Mutating a minibinder against an RNA cyclic phosphodiesterase

The target is RNA 2',3'-cyclic phosphodiesterase from Candidatus Komeilibacteria.

Target sequence: MDRPRLFVAAELPKDSRVRLARSFSAIPLSGGFRRIPEEQLHITLKFLGATDVTLLPELIAALEKATAPAEAMSVEFGHVVLMPQHRPRVVACAVSAPQELSDLARSIDDALYAARIAQPERRIFRPHITLARVSTTPAPADVAALTSWQPVKDDILIDSISLFESVLKPSGPVYTILNTFHLA

Starting minibinder: MYRLADGTELTEEEFDDYIDRIFERVEREARRRGNPELLERLYEEFSQNFGEHLAEYGDDDAILLRD

Co-folded model of the target and the binder:
């Protein structure tokens, strides 16, 4: 039974990904941080997980419907987030975004629920970009370096949403785009 | 306040403990099975929405073993 692991995400422009990744990689961190490759940086709008492959036509149709009225928009990199707070497992960059991004995430969620592909999202949409995985409790110096870090000040254009497949490898996930939806 | 996918609400401290227990259990199971991809799956899912999808990993071992 083929059940690809799927998620829906806003793509970042390559220049924005490269600048963010370079800025983050310059932070002098001790061990225990596994940086996410620049080509994998994204803003998740809906995580689906293992999904019956036979639903792909309906899933793509629902995403076309949800994304069709949306327009391209600009977002900014925000502050560092360590989650969870006391024993962090990820380092992320919060994203400062106009209401239209939250509206789009909600429209996607609604369309997928209406198509009976996904359960409704009950949580507040918190746009972010995961930058690193954390395997050990960070030293205080690492926390200080992360919280004092200023991400690159850019207006980041979001003009496409993609459906991704995630294939897990021993070294981490590999992402493949299954379909892209361009915003007006 | 944190809310899990099943609607459960947790304080910040309760959320920290909840995630720590899930990671510990999955780390142990990944080692026992010789399957590091199980832990990578947990990291990926946690990274996507800060644990919103993790209700499926609850304390029920059957959920953890469904791979």
């Amino acid at each position: 039974m083929d059940r690809p692991r799927l998620f829906v995400a806003a793509e970042l422009p390559k220049d924005s990904r490269v600048r963010l990744a370079r800025s983050f990689s310059a932070i002098p961190l001790s061990g225990g941080f596994r940086r996410i490759p620049e080509e994998q940086l994204h803003i998740t709008l809906k995580f689906l997980g293992a999904t019956d492959v036979t639903l792909l036509p309906e899933l793509i149709a629902a995403l076309e419907k949800a994304t069709a009225p949306a327009e391209a928009m600009s977002v900014e990199f925000g502050h560092v987030v360590l989650m969870p707070q006391h024993r962090p497992r990820v380092v992320a960059c919060a994203v400062s975004a106009p209401q239209e991004l939250s509206d789009l995430a909600r429209s996607i969620d609604d369309a997928l629920y209406a198509a009976r592909i996904a359960q409704p999202e009950r949580r507040i949409f918190r746009p972010h970009i995961t930058l690193a995985r954390v395997s050990t409790t960070p030293a205080p110096a690492d926390v200080a370096a992360l919280t004092s870090w200023q991400p690159v000040k850019d207006d980041i254009l979001i003009d496409s949403i993609s459906l991704f497949e995630s294939v897990l490898k021993p070294s981490g996930p590999v992402y493949t785009i299954l379909n892209t939806f361009h915003l007006a | 306040m944190y809310r899990l996918a099943d609607g459960t609400e947790l304080t910040e401290e309760e959320f920290d403990d909840y995630i720590d227990r899930i990671f510990e259990r999955v780390e142990r199971e990944a080692r026992r099975r010789g399957n590091p991809e199980l832990l990578e799956r947990l990291y990926e899912e946690f990274s996507q929405n800060f644990g919103e999808h993790l209700a499926e990993y609850g304390d029920d071992d059957a959920i953890l073993l469904r791979d």

Every structure and outcome here is a computed prediction, and nothing has been measured.

What do E27I, F46Q and E52V do to the starting design? The binder's Glu27 grazes target Arg89, its Phe46 rests against Met83, Pro84, Arg89 and Val90, and its Glu52 pairs with Arg123.

Result: Predicted binding is greatly reduced, and the binder shifts. Gln46 touches only Arg89, Val52 moves against target Gln119 and Glu121, and Ile27 has no stable partner. Losing both hydrophobic packing and a salt bridge plausibly loosens the fit.

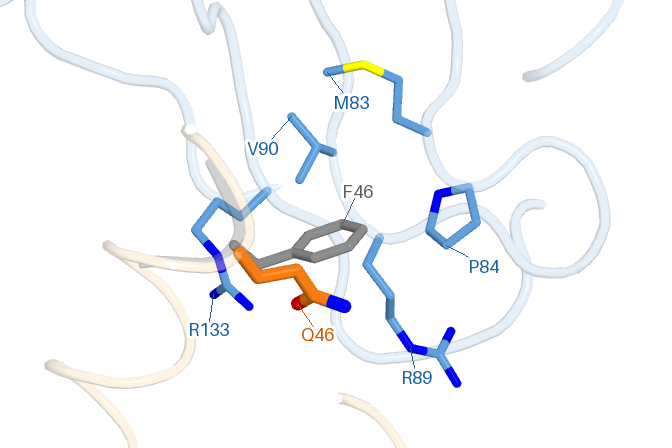
F46Q beside target Met83, Pro84, Arg89 and Val90, with the old side chain gray, the new one orange and the target's residues blue. These views use one predicted model apiece and draw its polar contacts as dashes; the text counts only contacts that most of the models share.

How about I19E, E45K and G51P? The binder's Ile19 leans on target Pro84, Glu45 pairs with target Arg5 and touches Phe47, and Gly51 brushes Arg123.

Result: The mutant underperforms badly in silico. The model cannot place it reliably, so any explanation is tentative: lysine could repel Arg5, glutamate suits a nonpolar contact poorly, and proline restricts the loop.

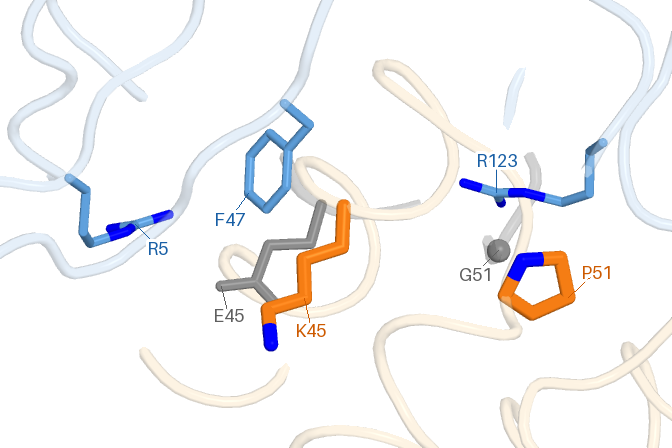
E45K and G51P with target Arg5, Phe47 and Arg123.

What happens with E44T, N49Y and E52D? The binder's Glu44 forms a salt bridge with target Arg5 and a hydrogen bond with Ser166. Asn49 makes only glancing contacts, and Glu52 pairs with Arg123.

Result: Computed binding goes down steeply. The binder's Thr44 trades its partners for Arg133 and Pro173, Tyr49 settles against target Thr44, Glu121 and Phe125, and Asp52 keeps the salt bridge. The lost charge at 44 or the added bulk at 49 may be responsible.

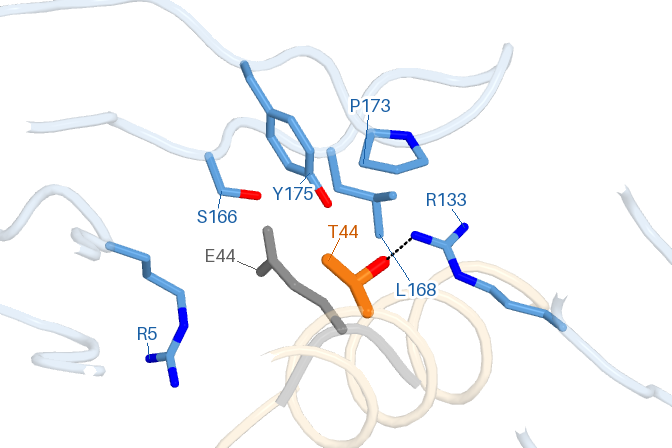
E44T with target Arg5, Arg133, Ser166 and Pro173.

How do E12A, F23M and Q48I fare? The binder's Glu12 touches target Gln85 and Phe23 lies against Arg89. Gln48 sits among target Phe7, Thr44 and Phe47, hydrogen bonding to the threonine.

Result: The trio is predicted to weaken binding considerably. Ala12 loses contact, while Met23 and Ile48 keep the same neighbours, though Ile48 can hydrogen bond only through its backbone. The binder's Phe15 also leaves target Met83 and Pro84. No single cause stands out.

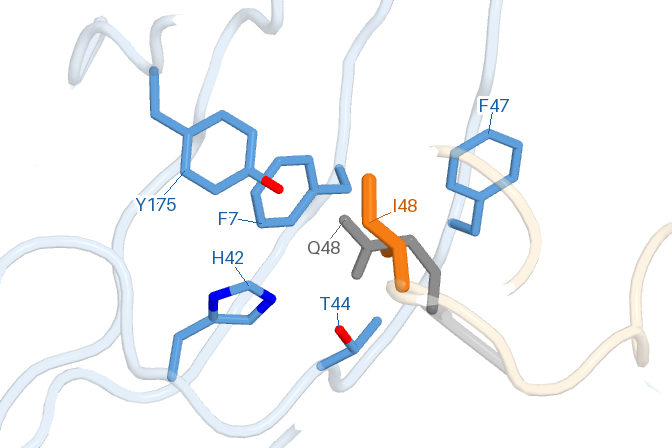
Q48I with target Phe7, Thr44 and Phe47.

What about R3Y, G7Y and P36E? The binder's Arg3 skims target Arg122 and Arg123, Gly7 has no regular partner, and Pro36 touches Pro170.

Result: Predicted binding falls sharply, and no trustworthy complex emerges. The few original contacts do not explain this. Replacing a glycine and a proline might disturb the binder's own fold.

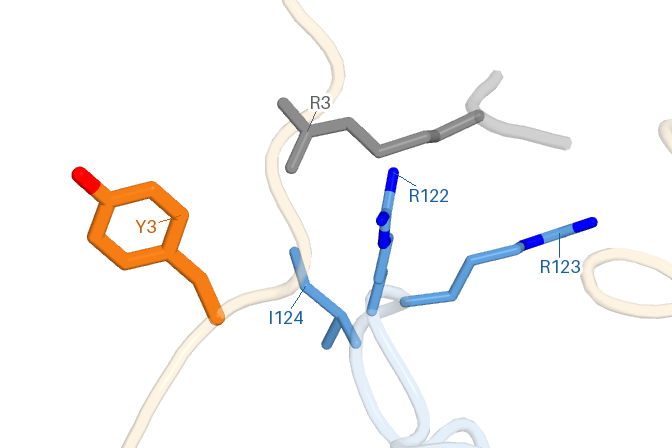
R3Y, laid onto the starting pose, near target Arg122, Arg123 and Ile124.

What does S47E do alone? The binder's Ser47, in its second helix, rests on target Thr130 and makes backbone hydrogen bonds to His128 and Thr130.

Result: This mutant outperforms the start in silico and becomes the working design. Glu47 still hydrogen bonds to both residues, and it adds packing against Val90 and a salt bridge with Arg133. Its length and charge probably let it reach an arginine that serine cannot. The binder's Asp17 and Asp20 also pick up salt bridges with target Arg87.

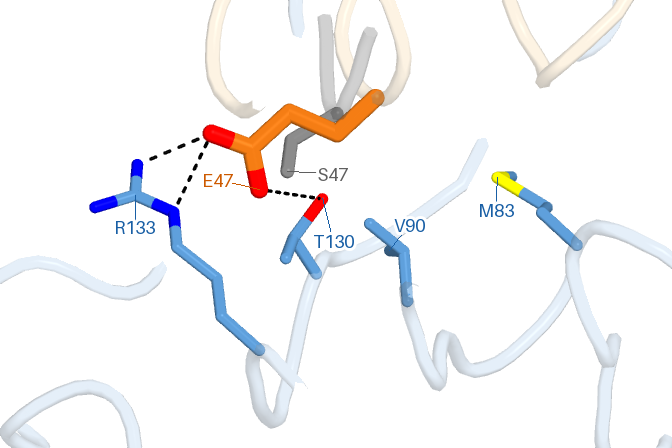
S47E with target Val90, Thr130 and Arg133.

Where do A5R, D20E and E52D take the working design? The binder's Ala5 has no lasting target contact, Asp20 pairs with Arg87 and Arg89, and Glu52 now pairs with Arg126.

Result: Predicted binding is essentially unchanged, so the substitutions are not kept. The binder's Arg5 finds no partner, Glu20 retains only Arg89, and Asp52 reaches both Arg123 and Arg126. Either acid seems workable at 20 and 52.

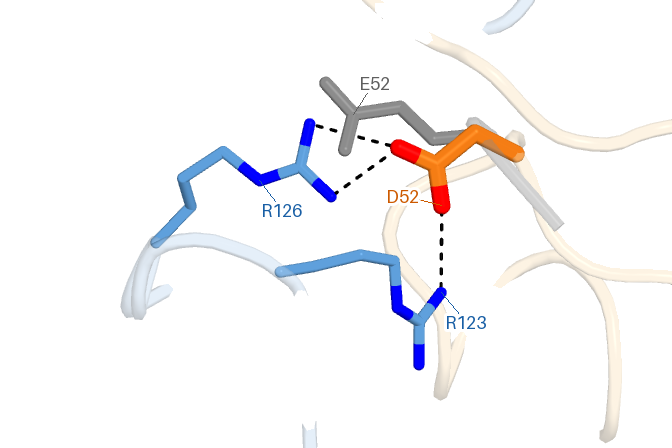
E52D with target Arg123 and Arg126.

And D16E, N49S and A55N? The binder's Asp16 lies against target Pro84 and His86 and hydrogen bonds to the backbone of His86 and Arg87. Asn49 hydrogen bonds to Arg123, while Ala55 has no settled contact.

Result: Computed binding stays about level, and the working design stands. Glu16 adds a hydrogen bond from its own backbone to Arg87, Ser49 touches Arg123 without bonding, and Asn55 just grazes it. These small changes may cancel.

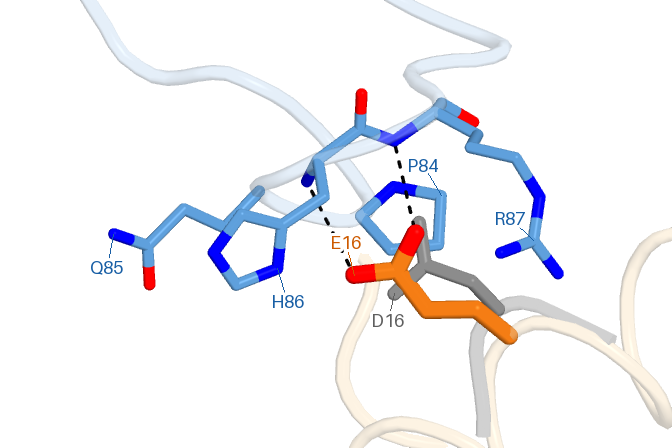
D16E with target Pro84, His86 and Arg87.

What is the effect of Y43R? The binder's Tyr43 packs against target Arg89, Arg133 and Val134, and hydrogen bonds to the backbone of Val134.

Result: This one substitution is predicted to weaken binding severely. Arg43 holds no consistent contact with the target. A neutral aromatic ring can lie against arginine side chains, whereas another positive charge is probably repelled.

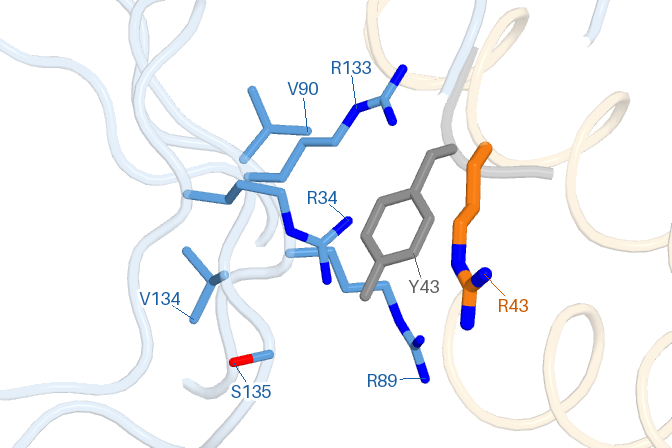
Y43R with target Arg89, Arg133 and Val134.

How do D20E, E47N and E56Y combine? The binder's Asp20 pairs with target Arg87 and Arg89, Glu47 engages Val90, His128, Thr130 and Arg133, and Glu56 brushes Arg123.

Result: The mutant underperforms the working design by a wide margin in silico. Glu20 keeps both salt bridges and Tyr56 gains contacts with Arg122 and Arg123, but Asn47 loses Arg133, Val90 and the hydrogen bond to Thr130. Since D20E was tolerated earlier, position 47 is a likely cause, though Tyr56 cannot be excluded.

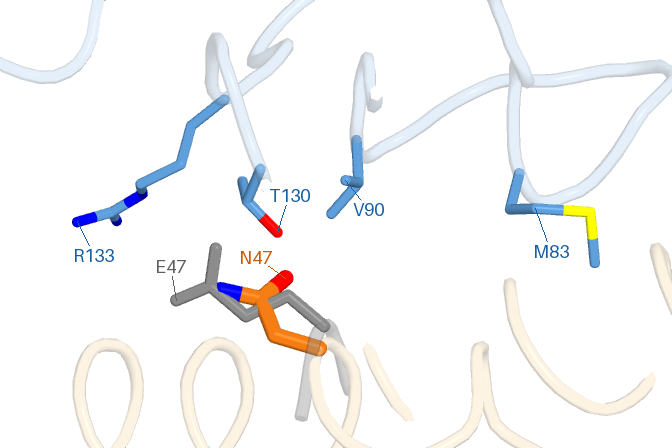
E47N with target Val90, Thr130 and Arg133.

What follows from D17F, E40D and E47K? All three original binder residues form salt bridges with the target: Asp17 with Arg87, Glu40 with Arg34 and Glu47 with Arg133.

Result: Computed binding drops a long way, leaving no dependable pose to inspect. Removing one negative charge and reversing another probably suits this arginine-rich surface poorly.

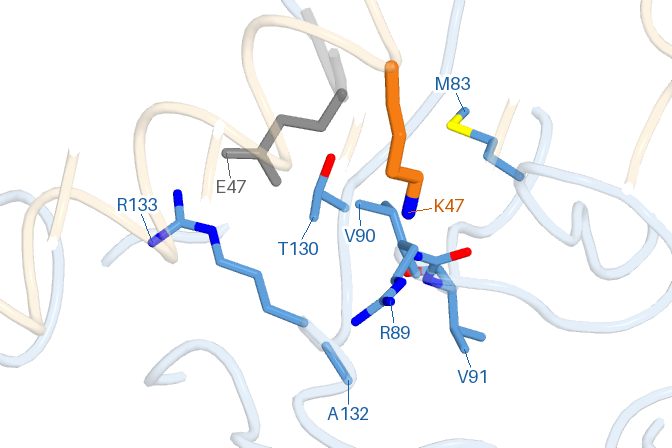
E47K, laid onto the working design's pose, near target Val90, Thr130 and Arg133.

What does D16E do by itself? The binder's Asp16 holds the target loop at Pro84, His86 and Arg87.

Result: Predicted binding hardly moves, and Asp16 stays. Glu16 adds hydrogen bonds to Gln85, His86 and Arg87, but extra bonds need not bring a gain, perhaps because a longer side chain costs more to hold still.

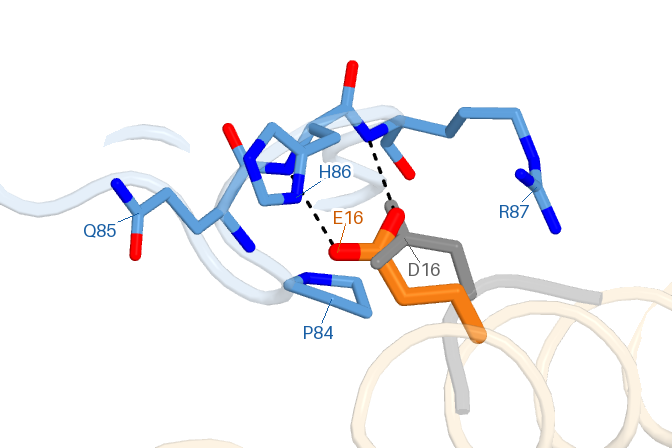
D16E with target Pro84, Gln85, His86 and Arg87.

What if D16E comes with E45Q and A55N? The binder's Asp16 sits on that same loop, Glu45 pairs with target Arg5 and touches Phe47, and Ala55 has no fixed partner.

Result: Predicted binding is improved, and all three substitutions enter the working design. Glu16 again adds a backbone hydrogen bond to Arg87, yet neither Gln45 nor Asn55 holds a target contact. The binder's Pro36 and Glu40 move against target Leu168. E45Q is the only substitution not seen before, but it is not tested alone, and the contacts offer no clear explanation.

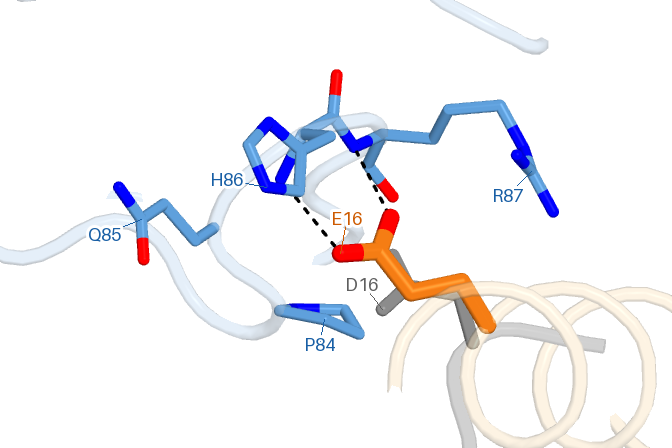
D16E with target Pro84, His86 and Arg87.

How does the new working design respond to E16K, R41N and F50L? The binder's Glu16 hydrogen bonds to the His86 loop, Arg41 lies against the like-charged target Arg5, and Phe50 nestles among Val81, Met83, Arg126 and His128.

Result: Computed binding goes down markedly, and the binder changes position. Asn41 gains a hydrogen bond to Arg5, but Lys16 loses its bonds to the loop and Leu50 leaves the aromatic ring's site. Those losses probably outweigh any relief from repulsion.

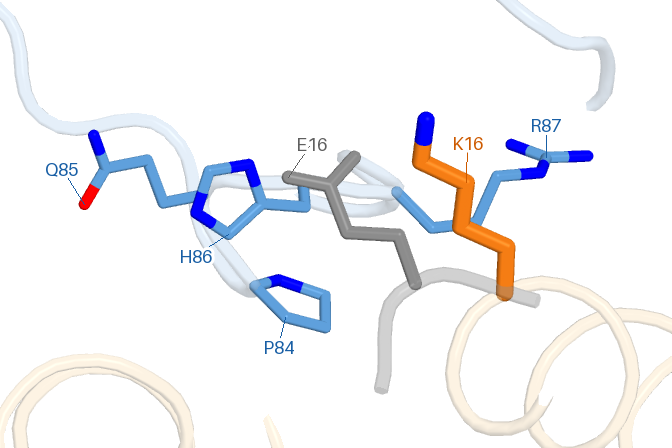
E16K with target Pro84, His86 and Arg87.

What about D20E, E44D and F50Y? The binder's Asp20 pairs with target Arg87 and Arg89, Glu44 pairs with Arg5 and touches Phe47, and Phe50 fills the site beside Met83.

Result: The mutant performs much like the working design in silico and is set aside. Glu20 swaps Arg89 for a hydrogen bond to Thr137, Asp44 adds a salt bridge with Arg133, and Tyr50 keeps all the ring's neighbours. Preserving charge and aromatic shape appears sufficient.

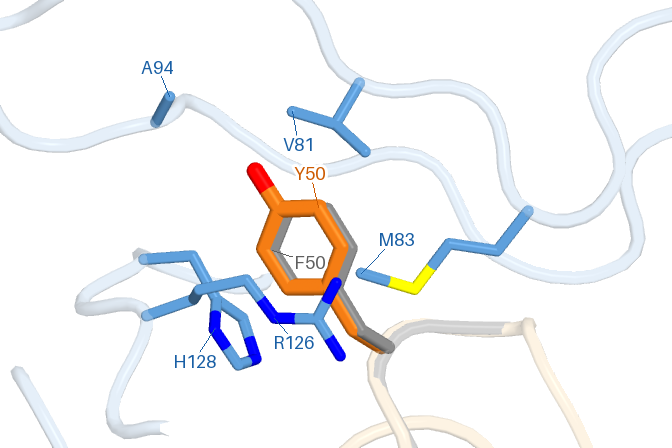
F50Y with target Val81, Met83, Arg126 and His128.

How does E44D behave alone? The binder's Glu44 contacts target Arg5 and Phe47.

Result: Predicted binding is effectively unchanged, so Glu44 remains. Asp44 keeps both contacts and also pairs with Arg133, suggesting that the charge matters more here than side chain length.

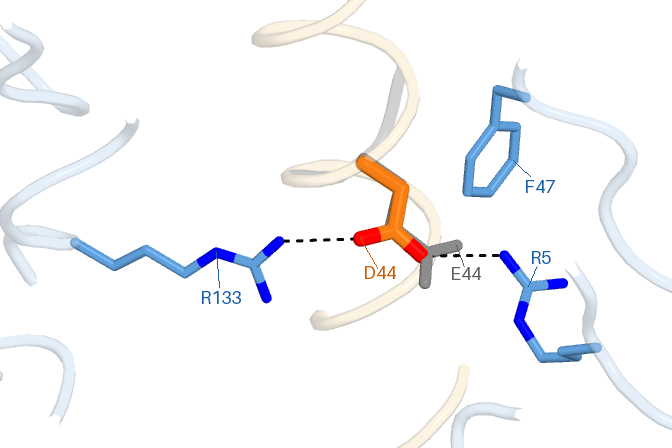
E44D with target Arg5, Phe47 and Arg133.

The best design overall carries D16E, E45Q, S47E and A55N. It outperforms the start in silico and has a confidently modelled interface.

Final sequence: MYRLADGTELTEEEFEDYIDRIFERVEREARRRGNPELLERLYEQFEQNFGEHLNEYGDDDAILLRD

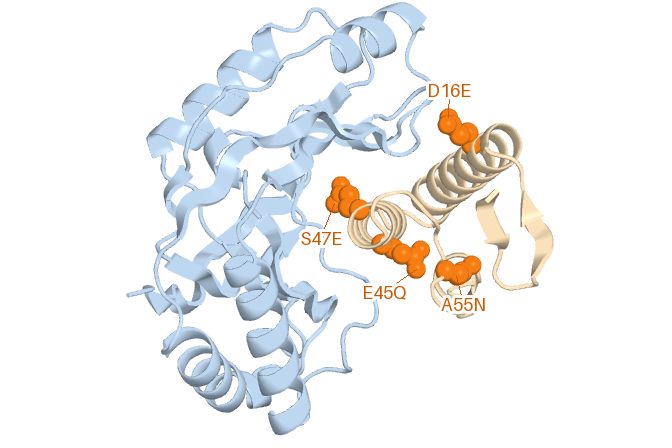
The final complex, with the target pale blue, the binder pale orange and the side chains that differ from the start as orange spheres.

So what does this target want? The predictions favor acidic side chains facing its arginines, with aromatic rings packed between them. The clearest evidence comes from single substitutions in the binder: glutamate is preferred to serine at 47, where it reaches target Arg133, and tyrosine is strongly preferred to arginine at 43, beside target Arg89 and Arg133.

Either acid serves at binder position 16, on the target's His86 loop, and at 44, opposite target Arg5. Grouped substitutions suggest the same at 20, facing Arg87 and Arg89, and at 52, facing Arg126. Position 45 does not need its charge. With less certainty, the predictions favor keeping Asp17 by target Arg87, Ile19 on Pro84, Phe46 on Met83 and Pro84, Gln48 by target Phe47, and phenylalanine or tyrosine at 50.

They disfavor new positive charges at the interface: every mutant with one at binder position 16, 43, 45 or 47 has much weaker predicted binding, although only 43 is tested alone. Giving up the rings at 46 or 50 also looks risky, and an added hydrogen bond or salt bridge does not guarantee a predicted gain.